Mutating a minibinder against a Streptosporangiales protein

The binder covers a surface of helices, short strands and loops on its target, a protein kinase domain-containing protein from Streptosporangiales. Here nonpolar side chains lie among charged ones, including several arginines. The binder has 78 residues, arranged in three helices and two strands. All structures and outcomes described here come from computation, not from experiment.

Target sequence: MGDQHKGETLTEFVRAGGPLSGAALHRLALGSAAAMARMHAHGVTGLRLTPDNVALGTRGQVLVGVQGSPGRGGPAGDVRDWAELVRYASGPGTLPHPLRGVVERCRRPEPAARPSAAHVVRVLLDHTMATAVASVDDLLRK

Starting binder: QKIEVPEPDKDDIKRAKELFEEFKKTKDPEERKKILEELQELFEKSMPEVKFKGRTWYYAGISLEIYDYIEKFKKKLQ

Predicted starting complex, target first:
């Protein structure tokens, strides 16, 4: 029984099934950002957030490989790499809100101008929560 | 071959769902901020490392279970 192209890495997944969109893209973005923020909170940076070092589990979990040699650029480098990971996963075209704005900020040339990993998680989580609340408010006004 | 991921902590999932329910009930921005802060702390909790084919992996813990829970809620409103 081979699941078609539920590969071990993001590279394999995208090559087999094409770019991610909708909920799958948001799940990847949130999962990788949360892993990044967790590692940074424990002083671990240089995560090598590349499509070959990120994997999807059987239930769509996002996993980041532990590296023996850290990458370069510190926590701000990880944040920029996260943004490139999301762009890779999404493929060509415009990223949906809120990903476009936060990814653009994470790609700023000056490392000090990039948001922290924790801030990236907050933006994504706030959006998910706020859209759920807005839907309830819309129903109550009708 | 797929990576099998351990089950997330059930108590953490339960607490995160409770926080989402509280978030829906309150309109106070300061209370919502505190709820998001606690949710983020739950998201930042580490799950055990997963070993597979000679590699060690980290994963995001409960963040995706809560994302999926919220997305199911939004679909029920449609």

Each step mutates the working design, meaning the best binder so far. Mutated residues always belong to the binder, and their contact partners to the target.

Step 1 changes Leu64 to Val and Glu71 to His in the third helix. Leu64 rests against target Arg27 and Gln61, while Glu71 grazes Thr128. Predicted affinity is about unchanged, and the working design stands. Val64 keeps only Arg27, and His71 has no lasting contact, suggesting some tolerance at both positions.

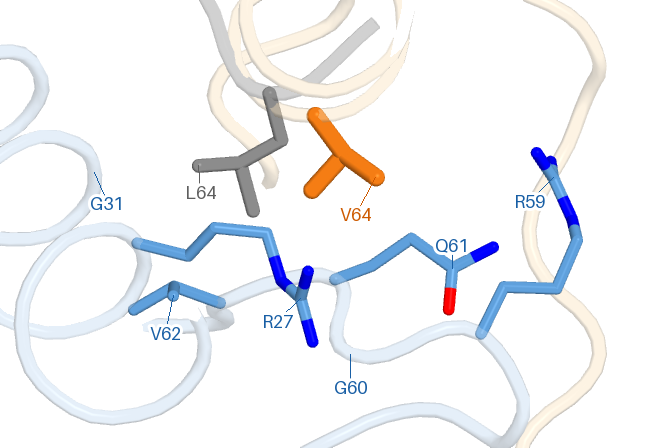
Leu64 (gray) to Val (orange), with target residues including Arg27 and Gln61 in blue. These views use one predicted model apiece and draw its polar contacts as dashes; a bond that most other predictions lack is treated as absent in the text.

Step 2 changes Phe43 to Gly in the second helix and Ser46 to Thr in the following loop. Phe43 lies against target Leu30 and Leu125; Ser46 brushes Arg38. The binder's modelled grip loosens, and the pair is dropped. Thr46 makes a backbone hydrogen bond to Arg38, but Gly43 reaches neither leucine. Glycine may uncover this nonpolar patch and also weaken the helix.

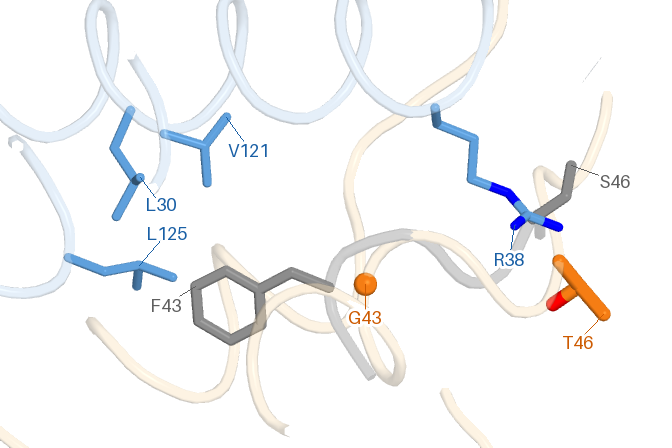
Phe43 to Gly and Ser46 to Thr, with target Leu30, Arg38 and Leu125.

Step 3 changes Phe20 to Tyr in the first helix and Arg32 to Tyr in the second. Phe20 sits against target Met129 and Ala132, and Arg32 just reaches Val133. The complex is predicted to form far less readily, so neither is kept. The variant cannot be placed reliably on the target, leaving no contacts to interpret. Burying a hydroxyl at position 20 is one possible cost.

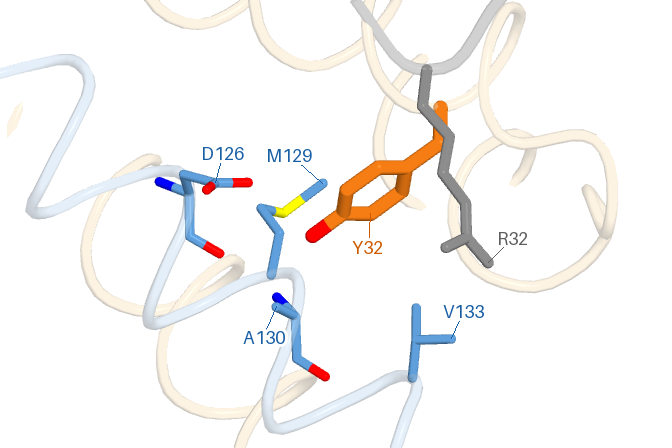
Arg32 to Tyr, overlaid on the working design's pose, with target Asp126, Met129 and Val133.

Step 4 changes Glu4 to Arg in the opening loop and Arg32 to Met. Glu4 has no regular partner, and Arg32 grazes target Val133. The variant is expected to lose affinity and is set aside. Its placement is again uncertain. This step and the previous one both remove Arg32, hinting at a role for it, though neither isolates that mutation.

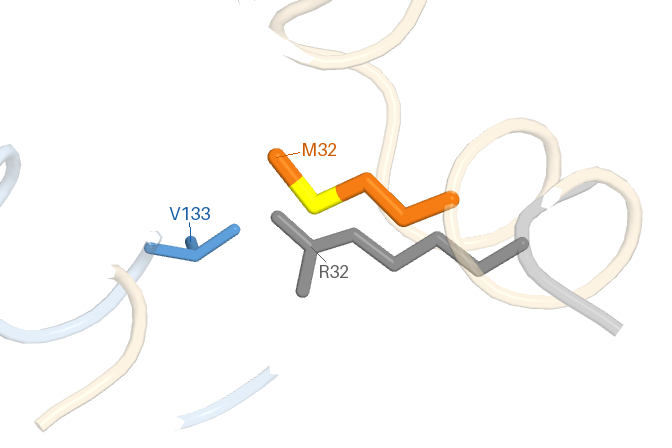
Arg32 to Met, overlaid on the working design's pose, with target Val133.

Step 5 changes Lys74 to Phe in the third helix. The lysine hydrogen-bonds to target Thr131 and leans on Ala132. Against the working design, the variant ranks about equally for predicted binding and is not adopted. Phe74 meets Ser135 instead, so the lysine's hydrogen bond seems replaceable.

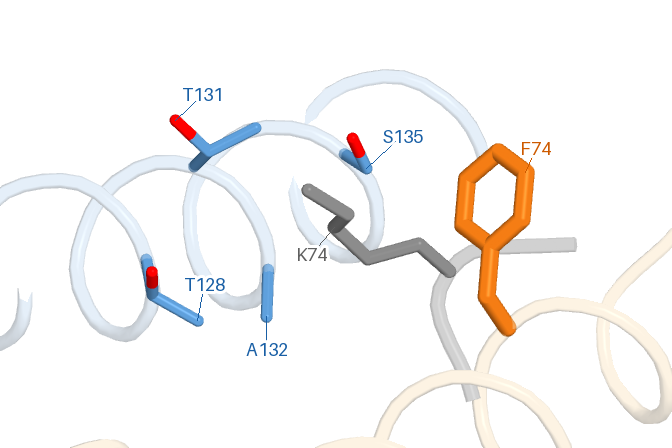
Lys74 to Phe, with target Thr131, Ala132 and Ser135.

Step 6 changes Trp57 to Tyr and Tyr59 to Asn in the second strand. Trp57 covers target Ala55, Leu63, Val64 and Gly65, while Tyr59 skims Val62 and Leu63. Together, the mutations appear to favor binding in the model, and both enter the working design. Tyr57 keeps the same partners. Asn59 rests on Leu63 and makes a backbone hydrogen bond to target Arg38, while binder Glu44 loses its own. Smaller side chains may let the strand settle better, but neither mutation can be credited alone.

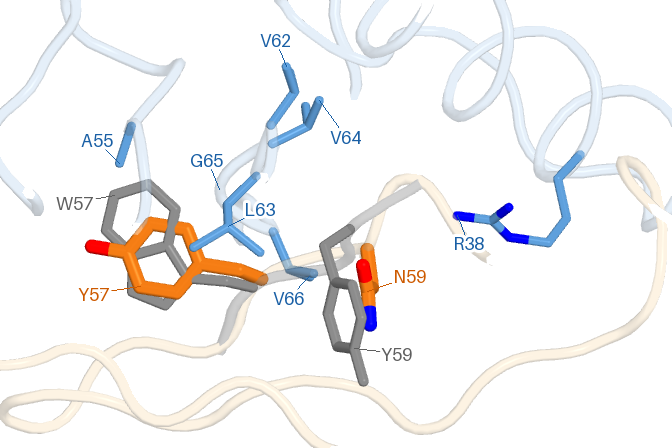
Trp57 to Tyr and Tyr59 to Asn, with target Arg38, Ala55, Leu63 and Val64.

Step 7 changes Glu44 to Ile in the second helix. The glutamate only brushes target Ala37, Arg38, Ala41, His42 and Ala118. Predicted affinity improves, and Ile44 is carried forward. It nestles against Ala37 and Arg38 and takes over the backbone hydrogen bond to Arg38 from binder Asn59. Binder Met47 also settles onto target Ala34 and Ala35. A nonpolar residue probably suits the alanine and the hydrocarbon stem of the arginine, which offers more than a charge.

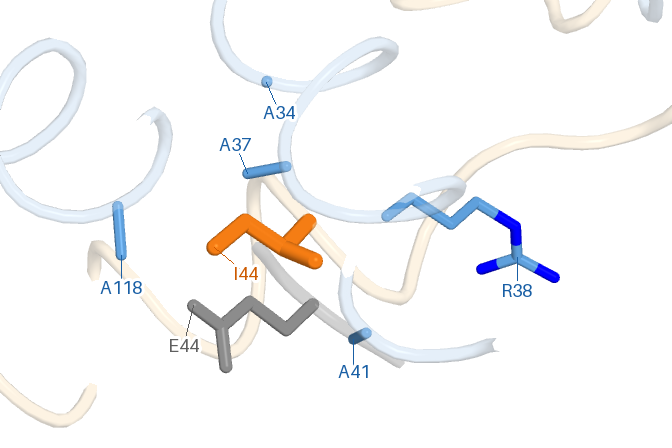
Glu44 to Ile, with target Ala34, Ala37 and Arg38.

Step 8 changes Leu36 to Phe in the second helix and Phe73 to Ile in the third. Leu36 contacts target Arg122, Asp126 and Met129; Phe73 contacts Val136. The computed grip loosens greatly, and both are discarded. No dependable bound arrangement emerges, so the cause is unclear, although a rigid ring at position 36 might crowd the target helix.

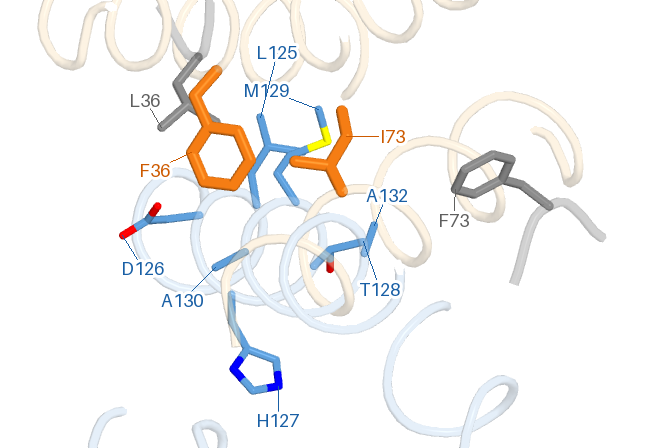
Leu36 to Phe and Phe73 to Ile, overlaid on the working design's pose, with target Asp126, Met129 and Ala132.

Step 9 changes Glu37 to Lys in the second helix, where the glutamate lightly touches target Arg122. The complex is predicted to form far less readily, so Glu37 stays. Lys37 touches Arg122 just as lightly, but binder Gln40 loses target Val121, and binder Met47 leaves Ala34 and Ala35. Reversing the charge probably turns attraction to the arginine into repulsion, which needs no close packing to be felt.

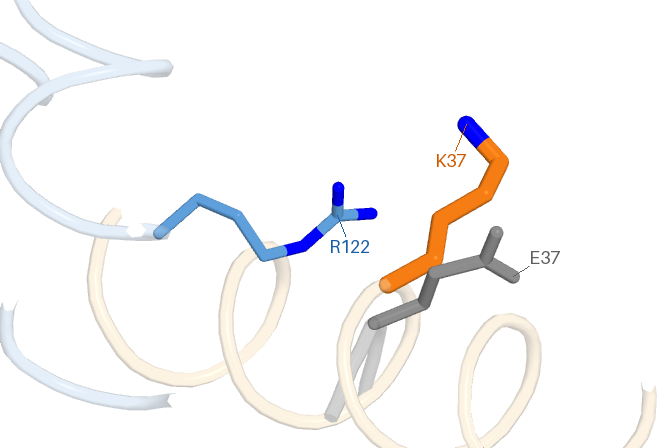
Glu37 to Lys, with target Arg122.

Step 10 changes Leu36 to Ile and, in the first strand, Val50 to Ile. Leu36 lies against target Arg122, Asp126 and Met129, while Val50 has no consistent contact. The variant is expected to lose affinity and is not kept. Ile36 retains those partners and adds Leu125, and Ile50 grazes Leu63, yet binder Met47 again leaves its alanines. Branching near the backbone at position 36 may shift how the helix sits.

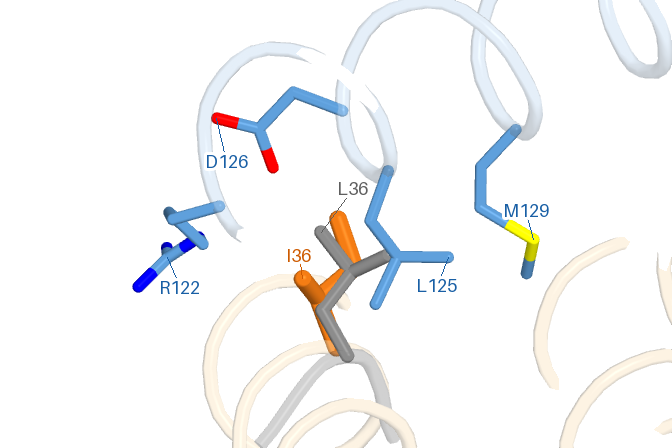
Leu36 to Ile, with target Arg122, Leu125, Asp126 and Met129.

Step 11 changes Phe23 to Tyr in the first helix and Phe43 to Ile in the second. Phe23 rests on target Met129 and Val133, and Phe43 on Leu30 and Leu125. The variant ranks higher for predicted binding and becomes the working design. Tyr23 keeps both partners, while Ile43 keeps only Leu125. Farther away, binder Lys74 gains target Leu139 and binder Leu77 gains Leu140. Unlike glycine, isoleucine preserves nonpolar contact at position 43, and its modest size may let the helices reseat, though Tyr23 could equally be responsible.

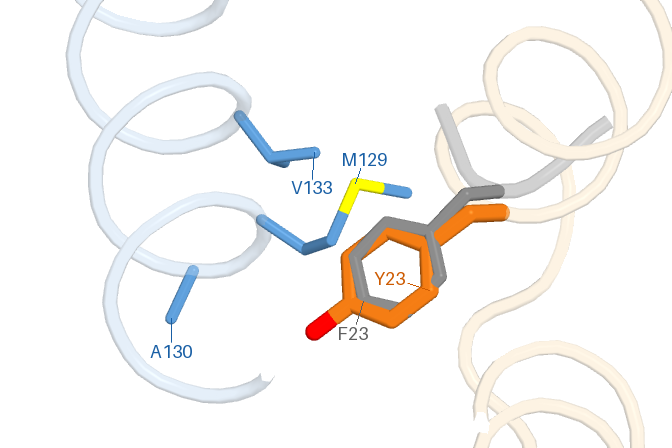
Phe23 to Tyr, with target Met129, Ala130 and Val133.

Step 12 changes Leu39 to Ser in the second helix and Ile70 to Leu in the third. Leu39 presses on target Leu125 and Met129, and Ile70 on Ala132. The pair appears to disfavor binding in the model and is dropped. Ser39 scarcely reaches the old partners, whereas Leu70 spreads across Thr128, Met129 and Ala132. Lost nonpolar contact, an awkward fit of the new leucine, or both could be the cause.

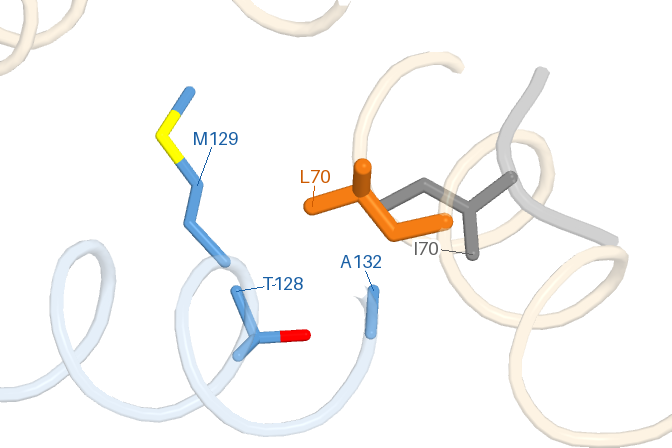
Ile70 to Leu, with target Thr128, Met129 and Ala132.

Step 13 changes Tyr67 to Gly in the third helix. The tyrosine lies against target His26, Arg27 and Thr128, and hydrogen-bonds to the last. Predicted affinity is about unchanged, and Tyr67 is retained. Gly67 makes no lasting contact and nothing new compensates, so the contacts do not explain the result. A well-connected residue may contribute little net energy.

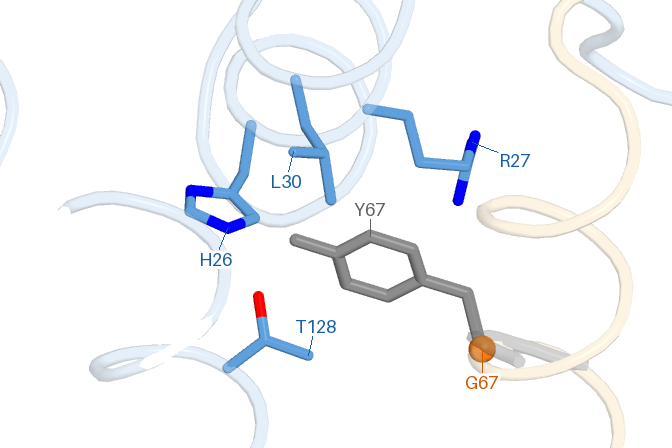
Tyr67 to Gly, with target His26, Arg27, Leu30 and Thr128.

Step 14 changes Leu19 to Ile in the first helix, together with Leu39 to Ser. Leu19 brushes target Met129, and Leu39 contacts Leu125 and Met129. The modelled grip stays much as it was, and neither is adopted. Ile19 has no stable contact and Ser39 only faint ones, but salt bridges appear from binder Glu7 to target Arg59 and from binder Glu37 to target Arg122. These may offset the serine's cost, or the loss in step 12 may owe more to Leu70.

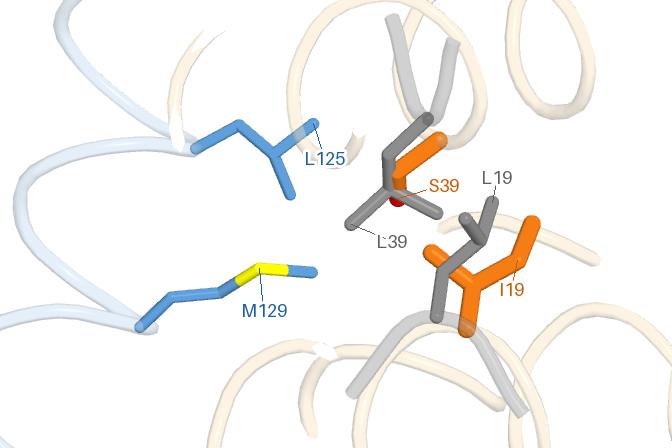
Leu39 to Ser and Leu19 to Ile, with target Leu125 and Met129.

Step 15 changes Glu4 to Asn and, in the second strand, Tyr58 to Val. Glu4 lacks a regular partner; Tyr58 contacts target Arg38, Met39 and Val66 and pairs its backbone with that of Val64. The complex is predicted to form about as readily, leaving the working design in place. Asn4 remains unengaged. Val58 keeps the backbone hydrogen bond and rests on target Val64 and Val66. Valine suits strands, and the pairing probably matters more than the ring.

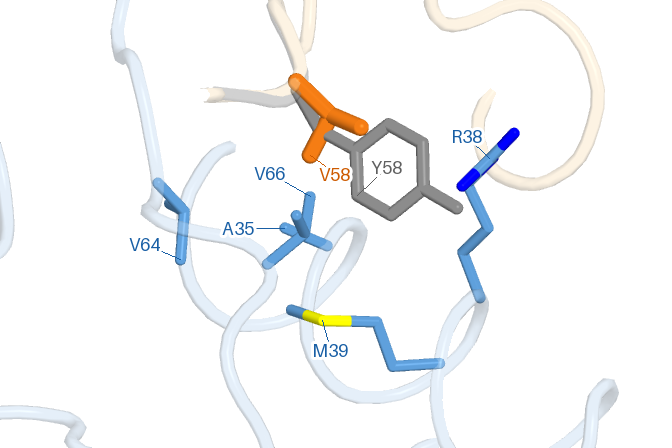
Tyr58 to Val, with target Arg38, Met39, Val64 and Val66.

Step 16 changes Ile44 to Asp and Tyr67 to Val. Ile44 sits against target Ala37 and Arg38, and Tyr67 against His26, Arg27 and Thr128. The variant is expected to lose a great deal of affinity and is rejected. Asp44 keeps the backbone hydrogen bond to Arg38 but loses the packing, while Val67 retains His26 and Arg27. Since position 67 tolerates glycine, and isoleucine outperforms another acid at 44, aspartate is the likelier cause.

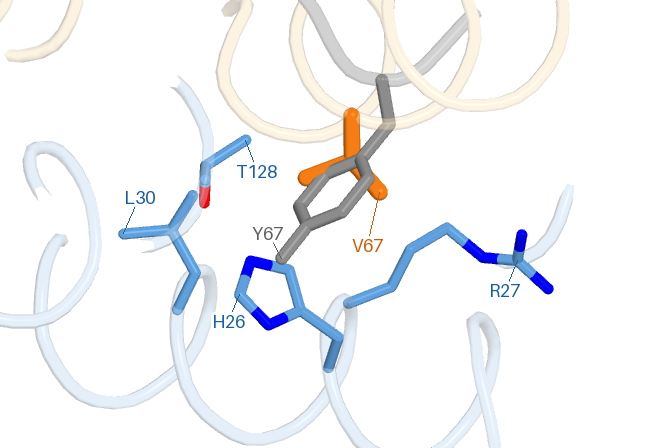
Tyr67 to Val, with target His26, Arg27, Leu30 and Thr128.

The best design overall is the one from step 11, whose predicted binding is far better than that of the start, with a confidently modelled interface. It carries Phe23 to Tyr, Phe43 to Ile, Glu44 to Ile, Trp57 to Tyr and Tyr59 to Asn.

Final binder: QKIEVPEPDKDDIKRAKELFEEYKKTKDPEERKKILEELQELIIKSMPEVKFKGRTYYNAGISLEIYDYIEKFKKKLQ

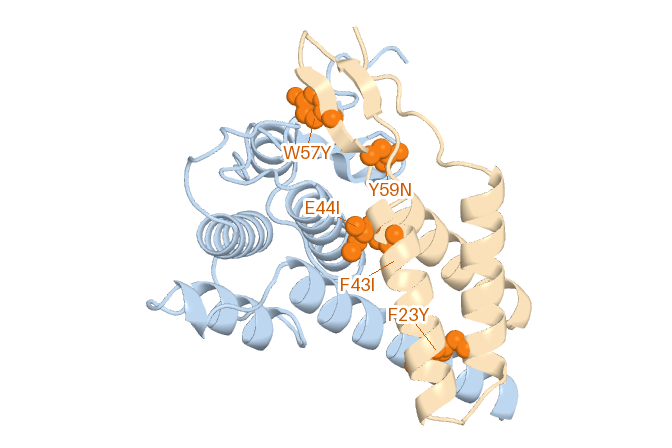
The whole final complex, with the target pale blue, the binder pale orange and side chains that differ from the start as orange spheres.

The predictions favor a binder that lays largely nonpolar side chains along target Leu125, Met129 and Val133: Phe20, an aromatic ring at 23, leucine at 36 and a residue such as isoleucine at 43. They favor isoleucine at binder position 44, against target Ala37 and Arg38, and glutamate at 37, near target Arg122; single mutations support both choices. The binder's second strand pairs with the backbone of target Val64 and Val66, with Tyr57 and Asn59 favored together. Binder positions 58, 64, 67 and 74 appear more forgiving.

The predictions most clearly disfavor lysine at binder position 37 and an acid at 44. On the less direct evidence of paired mutations, they also argue against glycine at 43, tyrosine at 20, a bulkier or differently branched residue at 36, and replacing Arg32.